Researcher: The target is ribosomal protein L7/L12 from an Armatimonadota bacterium, possibly just one domain of it.

Target sequence: MYSRLYPLDDETKPVHVVVLLAAGDRKIQVIKNVREITGSGLKESLELVDSVPQIILRNVTKPDAIRYKERLEAEGAIVEIR

Starting binder sequence: PSKFSADLLERIERMAEVLKREHPEQYERMFEAARNGGYEPPPRILELFRKFGIPEDHVDLAEIYIEEQQ

This is the structural model for those sequences.
Amino acid sequence: MYSRLYPLDDETKPVHVVVLLAAGDRKIQVIKNVREITGSGLKESLELVDSVPQIILRNVTKPDAIRYKERLEAEGAIVEIR
Amino acid sequence: PSKFSADLLERIERMAEVLKREHPEQYERMFEAARNGGYEPPPRILELFRKFGIPEDHVDLAEIYIEEQQ
């Protein structure tokens, strides 16, 4: 499907980026979720959350990006899909 | 990297070394809990966390650190 003719989002294309804008009040829980979502180690995940705004995932499908965003927002994070 | 993250990881590392040496059964329990959950530190272990400046609500991070050492 074509965004130029029909601005439809091809949910199967892994073209999206997930950006963590802020960790919120439950920073430890956000760190844990970032580690699980990204597959990074504990040190990398701590550093990432400490240096927001940060891209945490690239090349994900739209449904995956939405699922990750909802999971992080449940802990109070501010997240953007691009 | 922030000083907060580096300081926390250093304190966890030092605590984990003591824990492994002095309370190996609790160390193993924390290793397992990183995967399965369900670890409630007994008072002596909470005191050890306190001595190293690791808040009780950071126990999950300590478990993850211990699991990553394998």

Modeller: Nothing here was measured in an experiment; all structures and effects on binding are computed predictions.

Researcher: The first trial changes the binder's proline 55 to threonine, in a loop. What happens?

Modeller: Predicted affinity is higher, and this design becomes the incumbent, the best so far, on which the next trial builds. Neither residue at position 55 keeps a steady contact with the target, and the binder's Leu9 even loses touch with the target's Leu46. Threonine may let the loop settle more comfortably, but the contacts don't explain the gain.

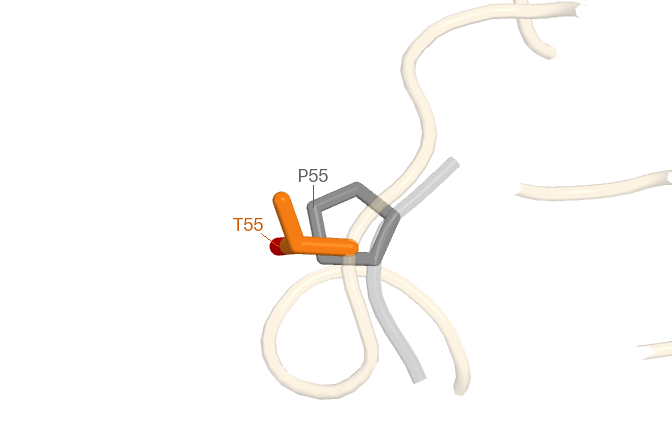
Proline 55 to threonine, with no target residue near enough to draw; close-ups show the old side chain in gray, the new one in orange and target residues in blue. Each close-up shows one of several predicted models, with close polar atoms joined by dashes; the discussion ignores those that don't recur across predictions.

Researcher: What about serine 5 to alanine together with leucine 9 to phenylalanine, both in helix 1?

Modeller: Predicted binding is stronger, and both are carried forward. Ser5 lay against the target's Leu46 and hydrogen-bonded to that residue's backbone and to Asp50. Ala5 gives up the hydroxyl but keeps a backbone hydrogen bond to Asp50, and nestles against Leu46, Glu47 and Asp50. At position 9, leucine touched the target's Lys43, while phenylalanine reaches Leu42 as well. The binder's Leu61 also gains contact with Leu42. Fuller nonpolar packing is a plausible reason, though neither mutation can be credited separately.

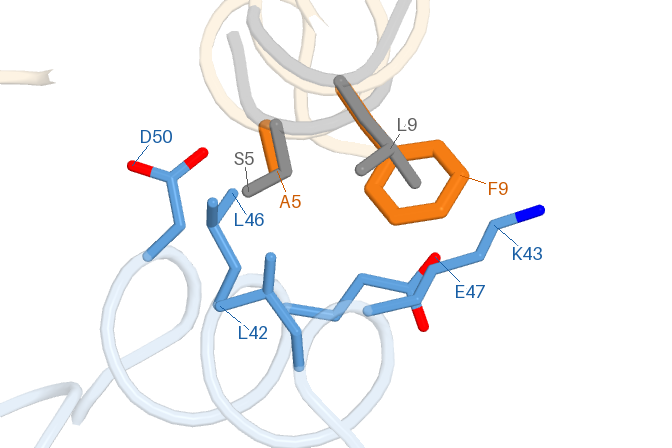
Serine 5 to alanine and leucine 9 to phenylalanine, with the target's Leu42, Lys43, Leu46, Glu47 and Asp50.

Researcher: Next are serine 2 to glutamine, in the opening loop, and glutamate 68 to serine, in helix 4.

Modeller: Predicted affinity is far lower, so the incumbent stays. In the incumbent, Ser2 hydrogen-bonds to the target's Asp50. Glu68 forms a salt bridge with the target's Arg35, rests against Gly41 and Leu42, and hydrogen-bonds to the Leu42 backbone. The variant can't be placed reliably on the target, so its contacts are unknown. A serine at 68 lacks glutamate's charge and reach, but either mutation could be responsible.

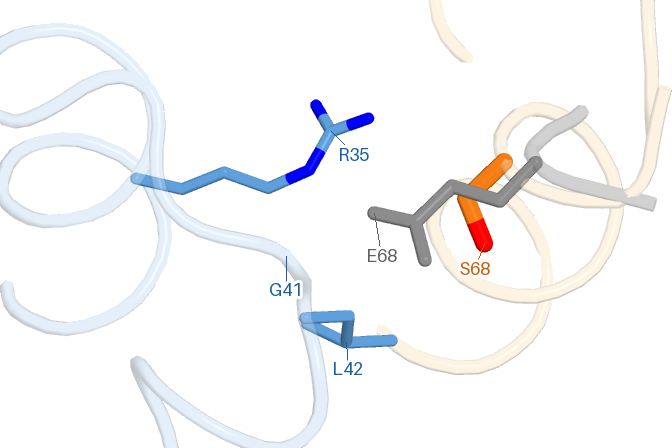
Glutamate 68 to serine, with the target's Arg35, Gly41 and Leu42.

Researcher: And glutamate 68 to lysine, alone?

Modeller: That makes predicted binding much weaker, with no dependable binding position, and it is dropped. Here the loss belongs to position 68. Lysine would put a positive charge beside the target's Arg35, and it cannot accept a hydrogen bond from the Leu42 backbone. I infer that this site suits a carboxylate.

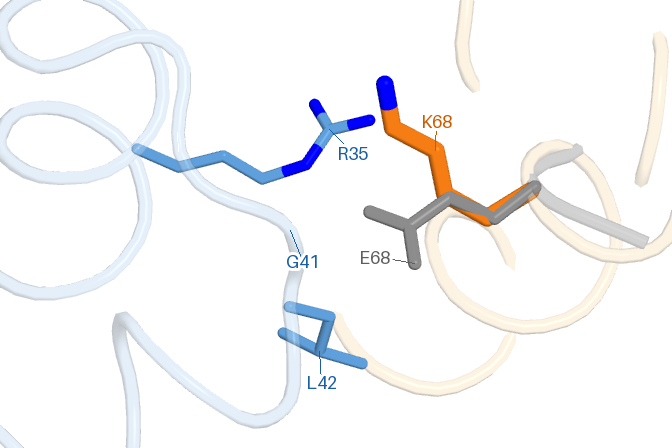
Glutamate 68 to lysine, laid onto the earlier design's pose, with the target's Arg35, Gly41 and Leu42.

Researcher: How do tyrosine 65 to phenylalanine and glutamate 68 to glutamine fare, both in helix 4?

Modeller: The pair has far lower predicted affinity and is not kept. Its placement is uncertain. Tyr65 only grazes the target's Leu42 in the incumbent, and phenylalanine just removes its hydroxyl. Glutamine retains glutamate's length and can hydrogen-bond, but cannot form the salt bridge with the target's Arg35. That makes the lost charge my main suspect, although this trial doesn't isolate it.

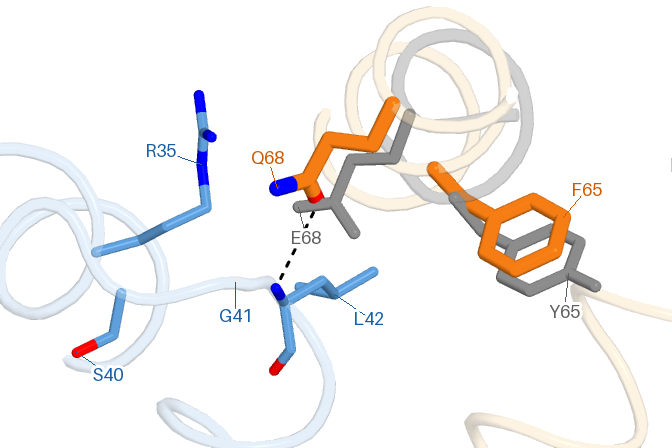
Glutamate 68 to glutamine and tyrosine 65 to phenylalanine, with the target's Arg35, Ser40, Gly41 and Leu42.

Researcher: What does leucine 61 to lysine do, further back along that helix?

Modeller: Predicted binding is much weaker, and the incumbent stands. Leu61 fits against the target's Ile28 and Leu42, both hydrophobic. The lysine variant has no trustworthy bound arrangement. Probably a charged group is costly to bury on this greasy patch, especially with the target's Lys32 nearby.

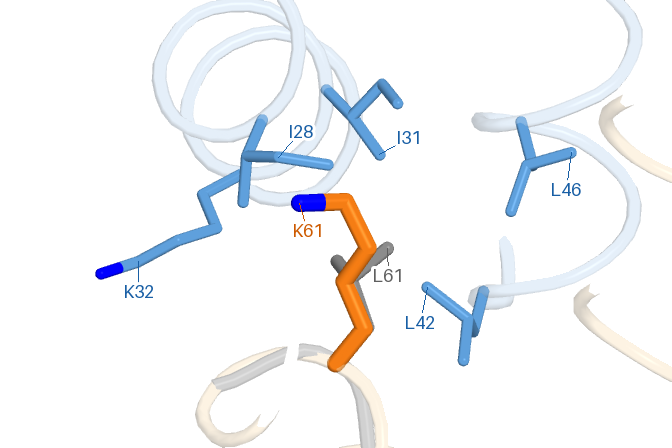
Leucine 61 to lysine, laid onto the earlier design's pose, with the target's Ile28, Ile31, Lys32, Leu42 and Leu46.

Researcher: Now take phenylalanine 4 to valine, in helix 1, with glutamate 68 to aspartate.

Modeller: Predicted affinity is much lower, and both are discarded. The way this variant would dock is unresolved. Phe4 lies against the target's Lys27 and Asp50, which the smaller valine may not reach. Aspartate keeps the negative charge but is a carbon shorter, so it may fail to span the target's Arg35 and the Leu42 backbone. Either shortening could account for the result.

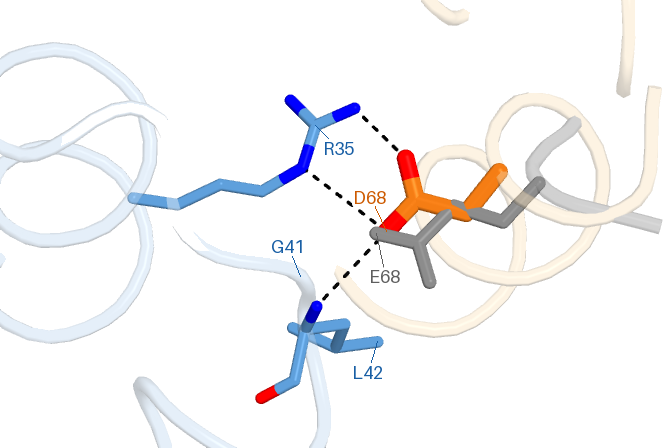
Glutamate 68 to aspartate, with the target's Arg35, Gly41 and Leu42.

Researcher: What about phenylalanine 9 to tyrosine with glutamate 68 to proline?

Modeller: They give far weaker predicted binding, again without a reliable placement, so nothing changes. Tyrosine adds a polar hydroxyl to the ring that sits on the target's Leu42 and Lys43. Proline removes the carboxylate that pairs with the target's Arg35 and may distort the end of helix 4. With position 68 changed too, this says little about tyrosine itself.

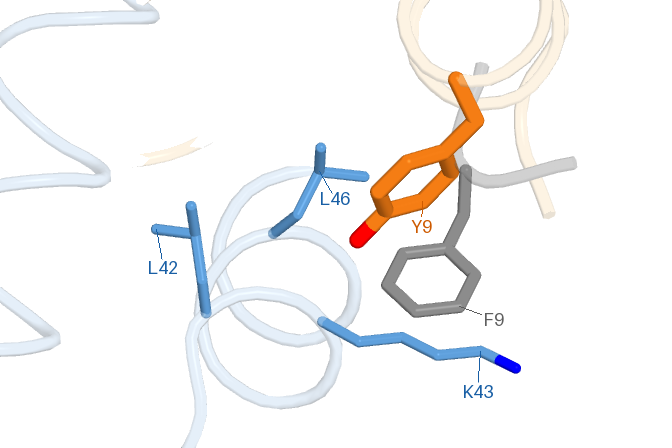
Phenylalanine 9 to tyrosine, with the target's Leu42, Lys43 and Leu46.

Researcher: The next trial pairs serine 2 to proline with phenylalanine 4 to tryptophan.

Modeller: Predicted affinity is far lower, and the incumbent remains. No convincing complex emerges. Proline cannot donate the hydrogen bond Ser2 makes to the target's Asp50, and it stiffens the opening loop. Tryptophan needs more room than phenylalanine beside the target's Lys27 and Asp50. This trial alone can't tell those effects apart.

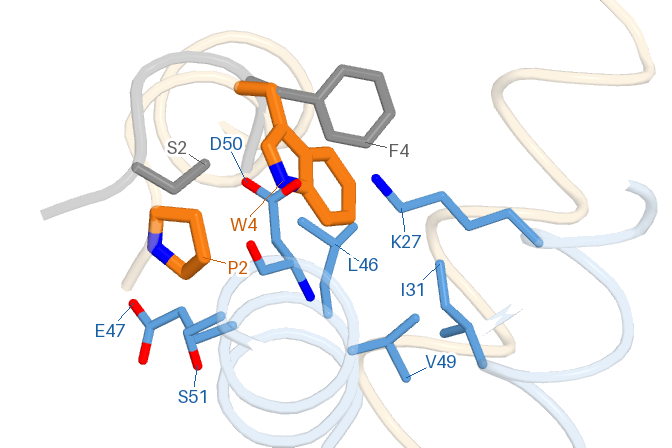
Phenylalanine 4 to tryptophan and serine 2 to proline, laid onto the earlier design's pose, with target residues including Lys27, Ile31, Leu46 and Asp50.

Researcher: And phenylalanine 4 to tryptophan with arginine 11 to lysine, also in helix 1?

Modeller: Predicted binding is stronger, making this the new incumbent. Trp4 keeps phenylalanine's contacts with the target's Lys27 and Asp50 and extends to Ile31 and Leu46, so its larger ring covers more hydrophobic surface. Position 11 has no lasting target contact before or after. Tryptophan is therefore the likelier contributor, though it isn't tested alone. Since it fits here, Pro2 looks like the probable problem in the previous trial.

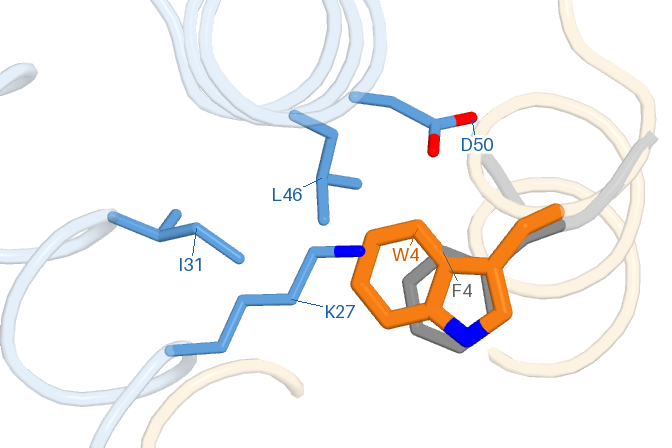
Phenylalanine 4 to tryptophan, with the target's Lys27, Ile31, Leu46 and Asp50.

Researcher: What comes of leucine 8 to serine, in helix 1, and alanine 33 to glycine, in helix 2?

Modeller: Much lower predicted affinity, so neither is kept. Leu8 only brushes the target's Leu46, and serine loses that touch. Position 33 makes no steady target contact either way. So small a change in contacts hardly explains so large a drop. Both replacements favor helices less than the originals, and they may undermine the binder's own fold.

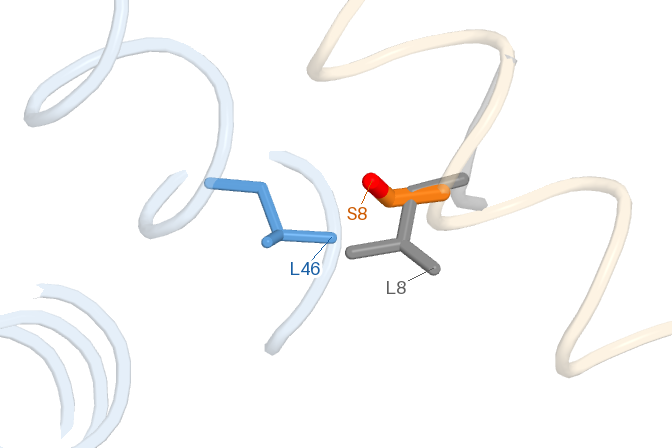
Leucine 8 to serine, with the target's Leu46.

Researcher: How about tryptophan 4 to phenylalanine, plus phenylalanine 49 to alanine in helix 3?

Modeller: Predicted binding is far weaker, and the incumbent keeps its place. Where Trp4 covered the target's Lys27, Ile31, Leu46 and Asp50, Phe4 merely skims Asp50. The binder's Asp60 also stops resting against the target's Lys32. Position 49 has no steady target contact in either form, but removing its ring could leave a hole inside the binder. Phe4 made better contact in earlier designs, so I suspect both mutations matter.

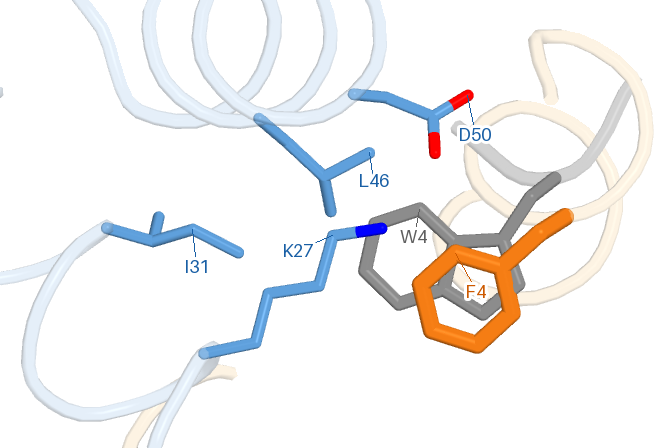
Tryptophan 4 to phenylalanine, with the target's Lys27, Ile31, Leu46 and Asp50.

Researcher: Next, phenylalanine 9 to isoleucine and glutamate 68 to histidine.

Modeller: This variant's predicted affinity is much lower, and it is set aside. Its position on the target is unclear. In the current incumbent, Phe9 spreads across the target's Leu42, Lys43 and Leu46, and isoleucine offers less surface. Histidine cannot supply a negative charge for the target's Arg35. The result fits the other replacements of Glu68, though isoleucine may share the blame.

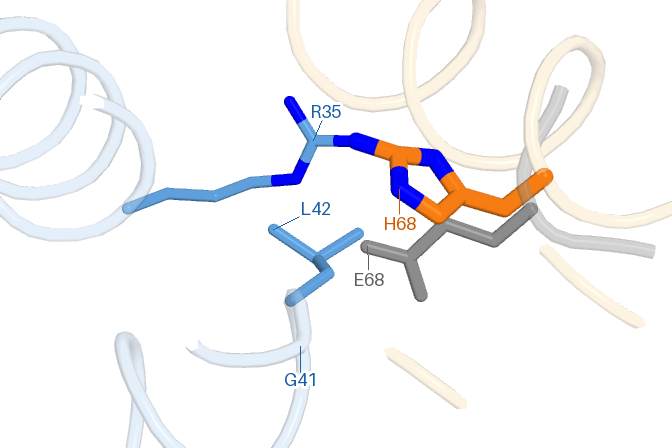
Glutamate 68 to histidine, with the target's Arg35, Gly41 and Leu42.

Researcher: What does glutamine 26 to isoleucine do, in helix 2?

Modeller: Predicted binding is weaker, so Gln26 stays. Neither residue is in steady contact with the target, and the interface offers no explanation. A branched, hydrophobic side chain may simply suit this part of the binder less well.

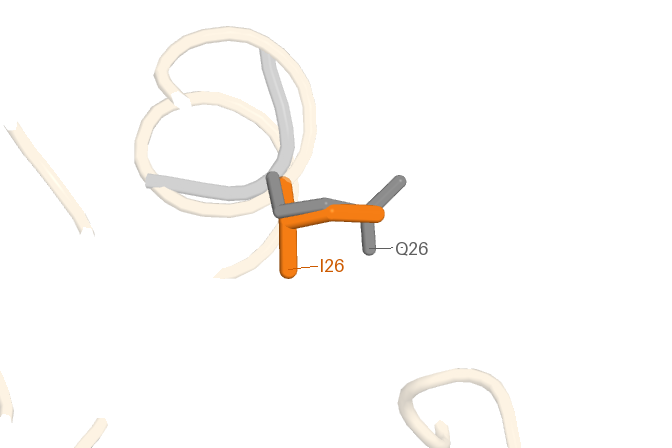
Glutamine 26 to isoleucine, with no target residue near enough to draw.

Researcher: And tyrosine 65 to tryptophan with glutamate 68 to aspartate?

Modeller: Predicted affinity is far lower, leaving the incumbent as it is. The variant finds no well-defined place on the target. Tryptophan adds bulk where Tyr65 just skirts the target's Leu42, while aspartate pulls the carboxylate back from where it meets Arg35. Asp68 has now fared poorly with different partners, which suggests, without proving, that length matters as well as charge.

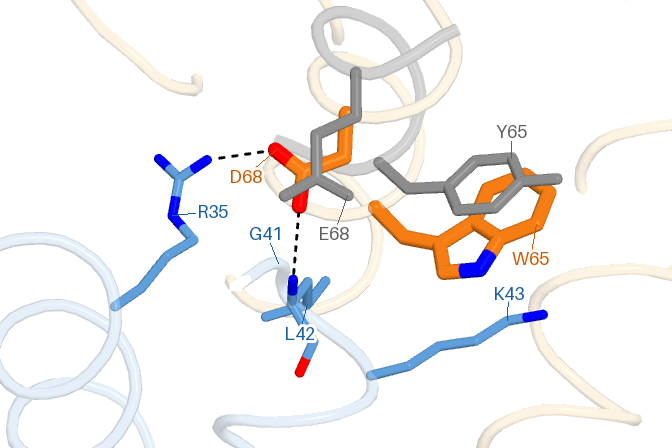
Glutamate 68 to aspartate and tyrosine 65 to tryptophan, with the target's Arg35, Gly41, Leu42 and Lys43.

Researcher: What about serine 2 to asparagine with isoleucine 64 to threonine, in helix 4?

Modeller: Predicted binding is weaker, and the pair is not carried forward. Asn2 loses the hydrogen bond to the target's Asp50 and only just touches it. Ile64 lay against the target's Lys32, Arg35 and Leu42, whereas the smaller, more polar threonine keeps only Arg35. The binder's Phe9 also loses Leu42, and its Asp60 no longer rests against Lys32. The interface seems to loosen, with each mutation's share unknown.

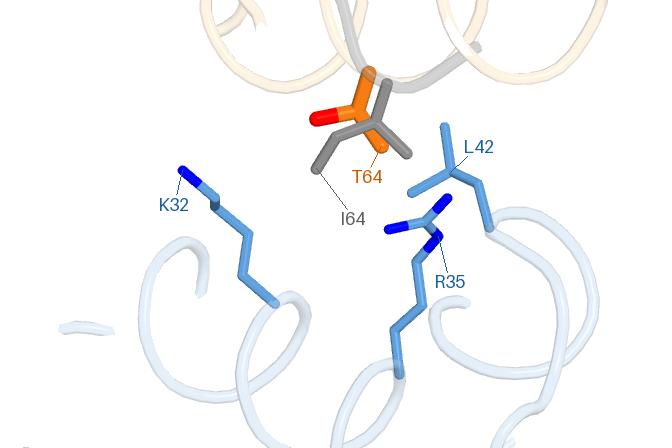
Isoleucine 64 to threonine, with the target's Lys32, Arg35 and Leu42.

Researcher: And lysine 20 to arginine, in helix 1?

Modeller: Predicted affinity is about the same, so the incumbent keeps Lys20. Neither side chain steadily engages the target, and both are long and positive, which fits a neutral result.

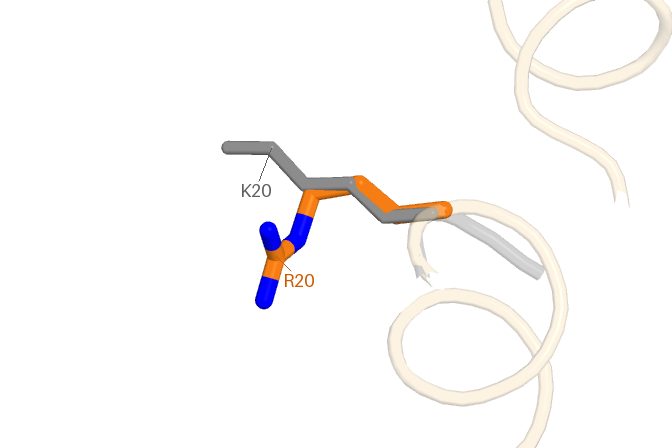
Lysine 20 to arginine, with no target residue near enough to draw.

Researcher: Which design is best overall?

Modeller: The incumbent from the tenth trial, carrying Trp4, Ala5, Phe9, Lys11 and Thr55. Its predicted binding is far stronger than the starting design's, and its interface is modelled with confidence.

Final binder sequence: PSKWAADLFEKIERMAEVLKREHPEQYERMFEAARNGGYEPPPRILELFRKFGITEDHVDLAEIYIEEQQ

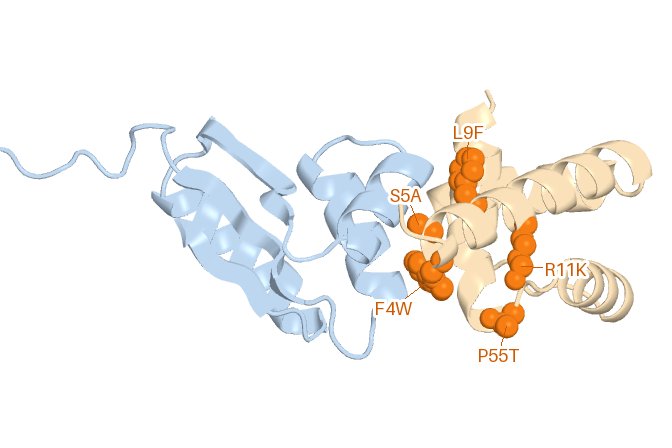
The whole final complex, with the target in pale blue, the binder in pale orange and the side chains that differ from the start as orange spheres.

Researcher: So what does this target want from a binder?

Modeller: The predictions favor nonpolar side chains from helices 1 and 4 covering the target's Ile28, Ile31, Leu42 and Leu46. On the binder's helix 1, that means a large aromatic at 4, a small residue at 5 and an aromatic at 9, here tryptophan, alanine and phenylalanine. On helix 4, it means hydrophobic Leu61 and Ile64.

Around that patch, they favor matched polar partners. Above all, the binder's Glu68 reaches both the target's Arg35 and the Leu42 backbone, and every variant replacing it has much weaker predicted binding, though only lysine is tested alone. The binder's Ser2 hydrogen-bonds to the target's Asp50. Asp60 and Glu67 form salt bridges with the target's Lys32 and Arg35, and His58 rests on its Ile28, but those binder positions are never varied.

The predictions argue against lysine at binder positions 61 and 68. Less firmly, since the mutations come in pairs, they argue against shortening or neutralizing Glu68, replacing Ser2, shrinking positions 4 or 64, and trimming residues that may support the fold, such as Leu8, Ala33 and Phe49.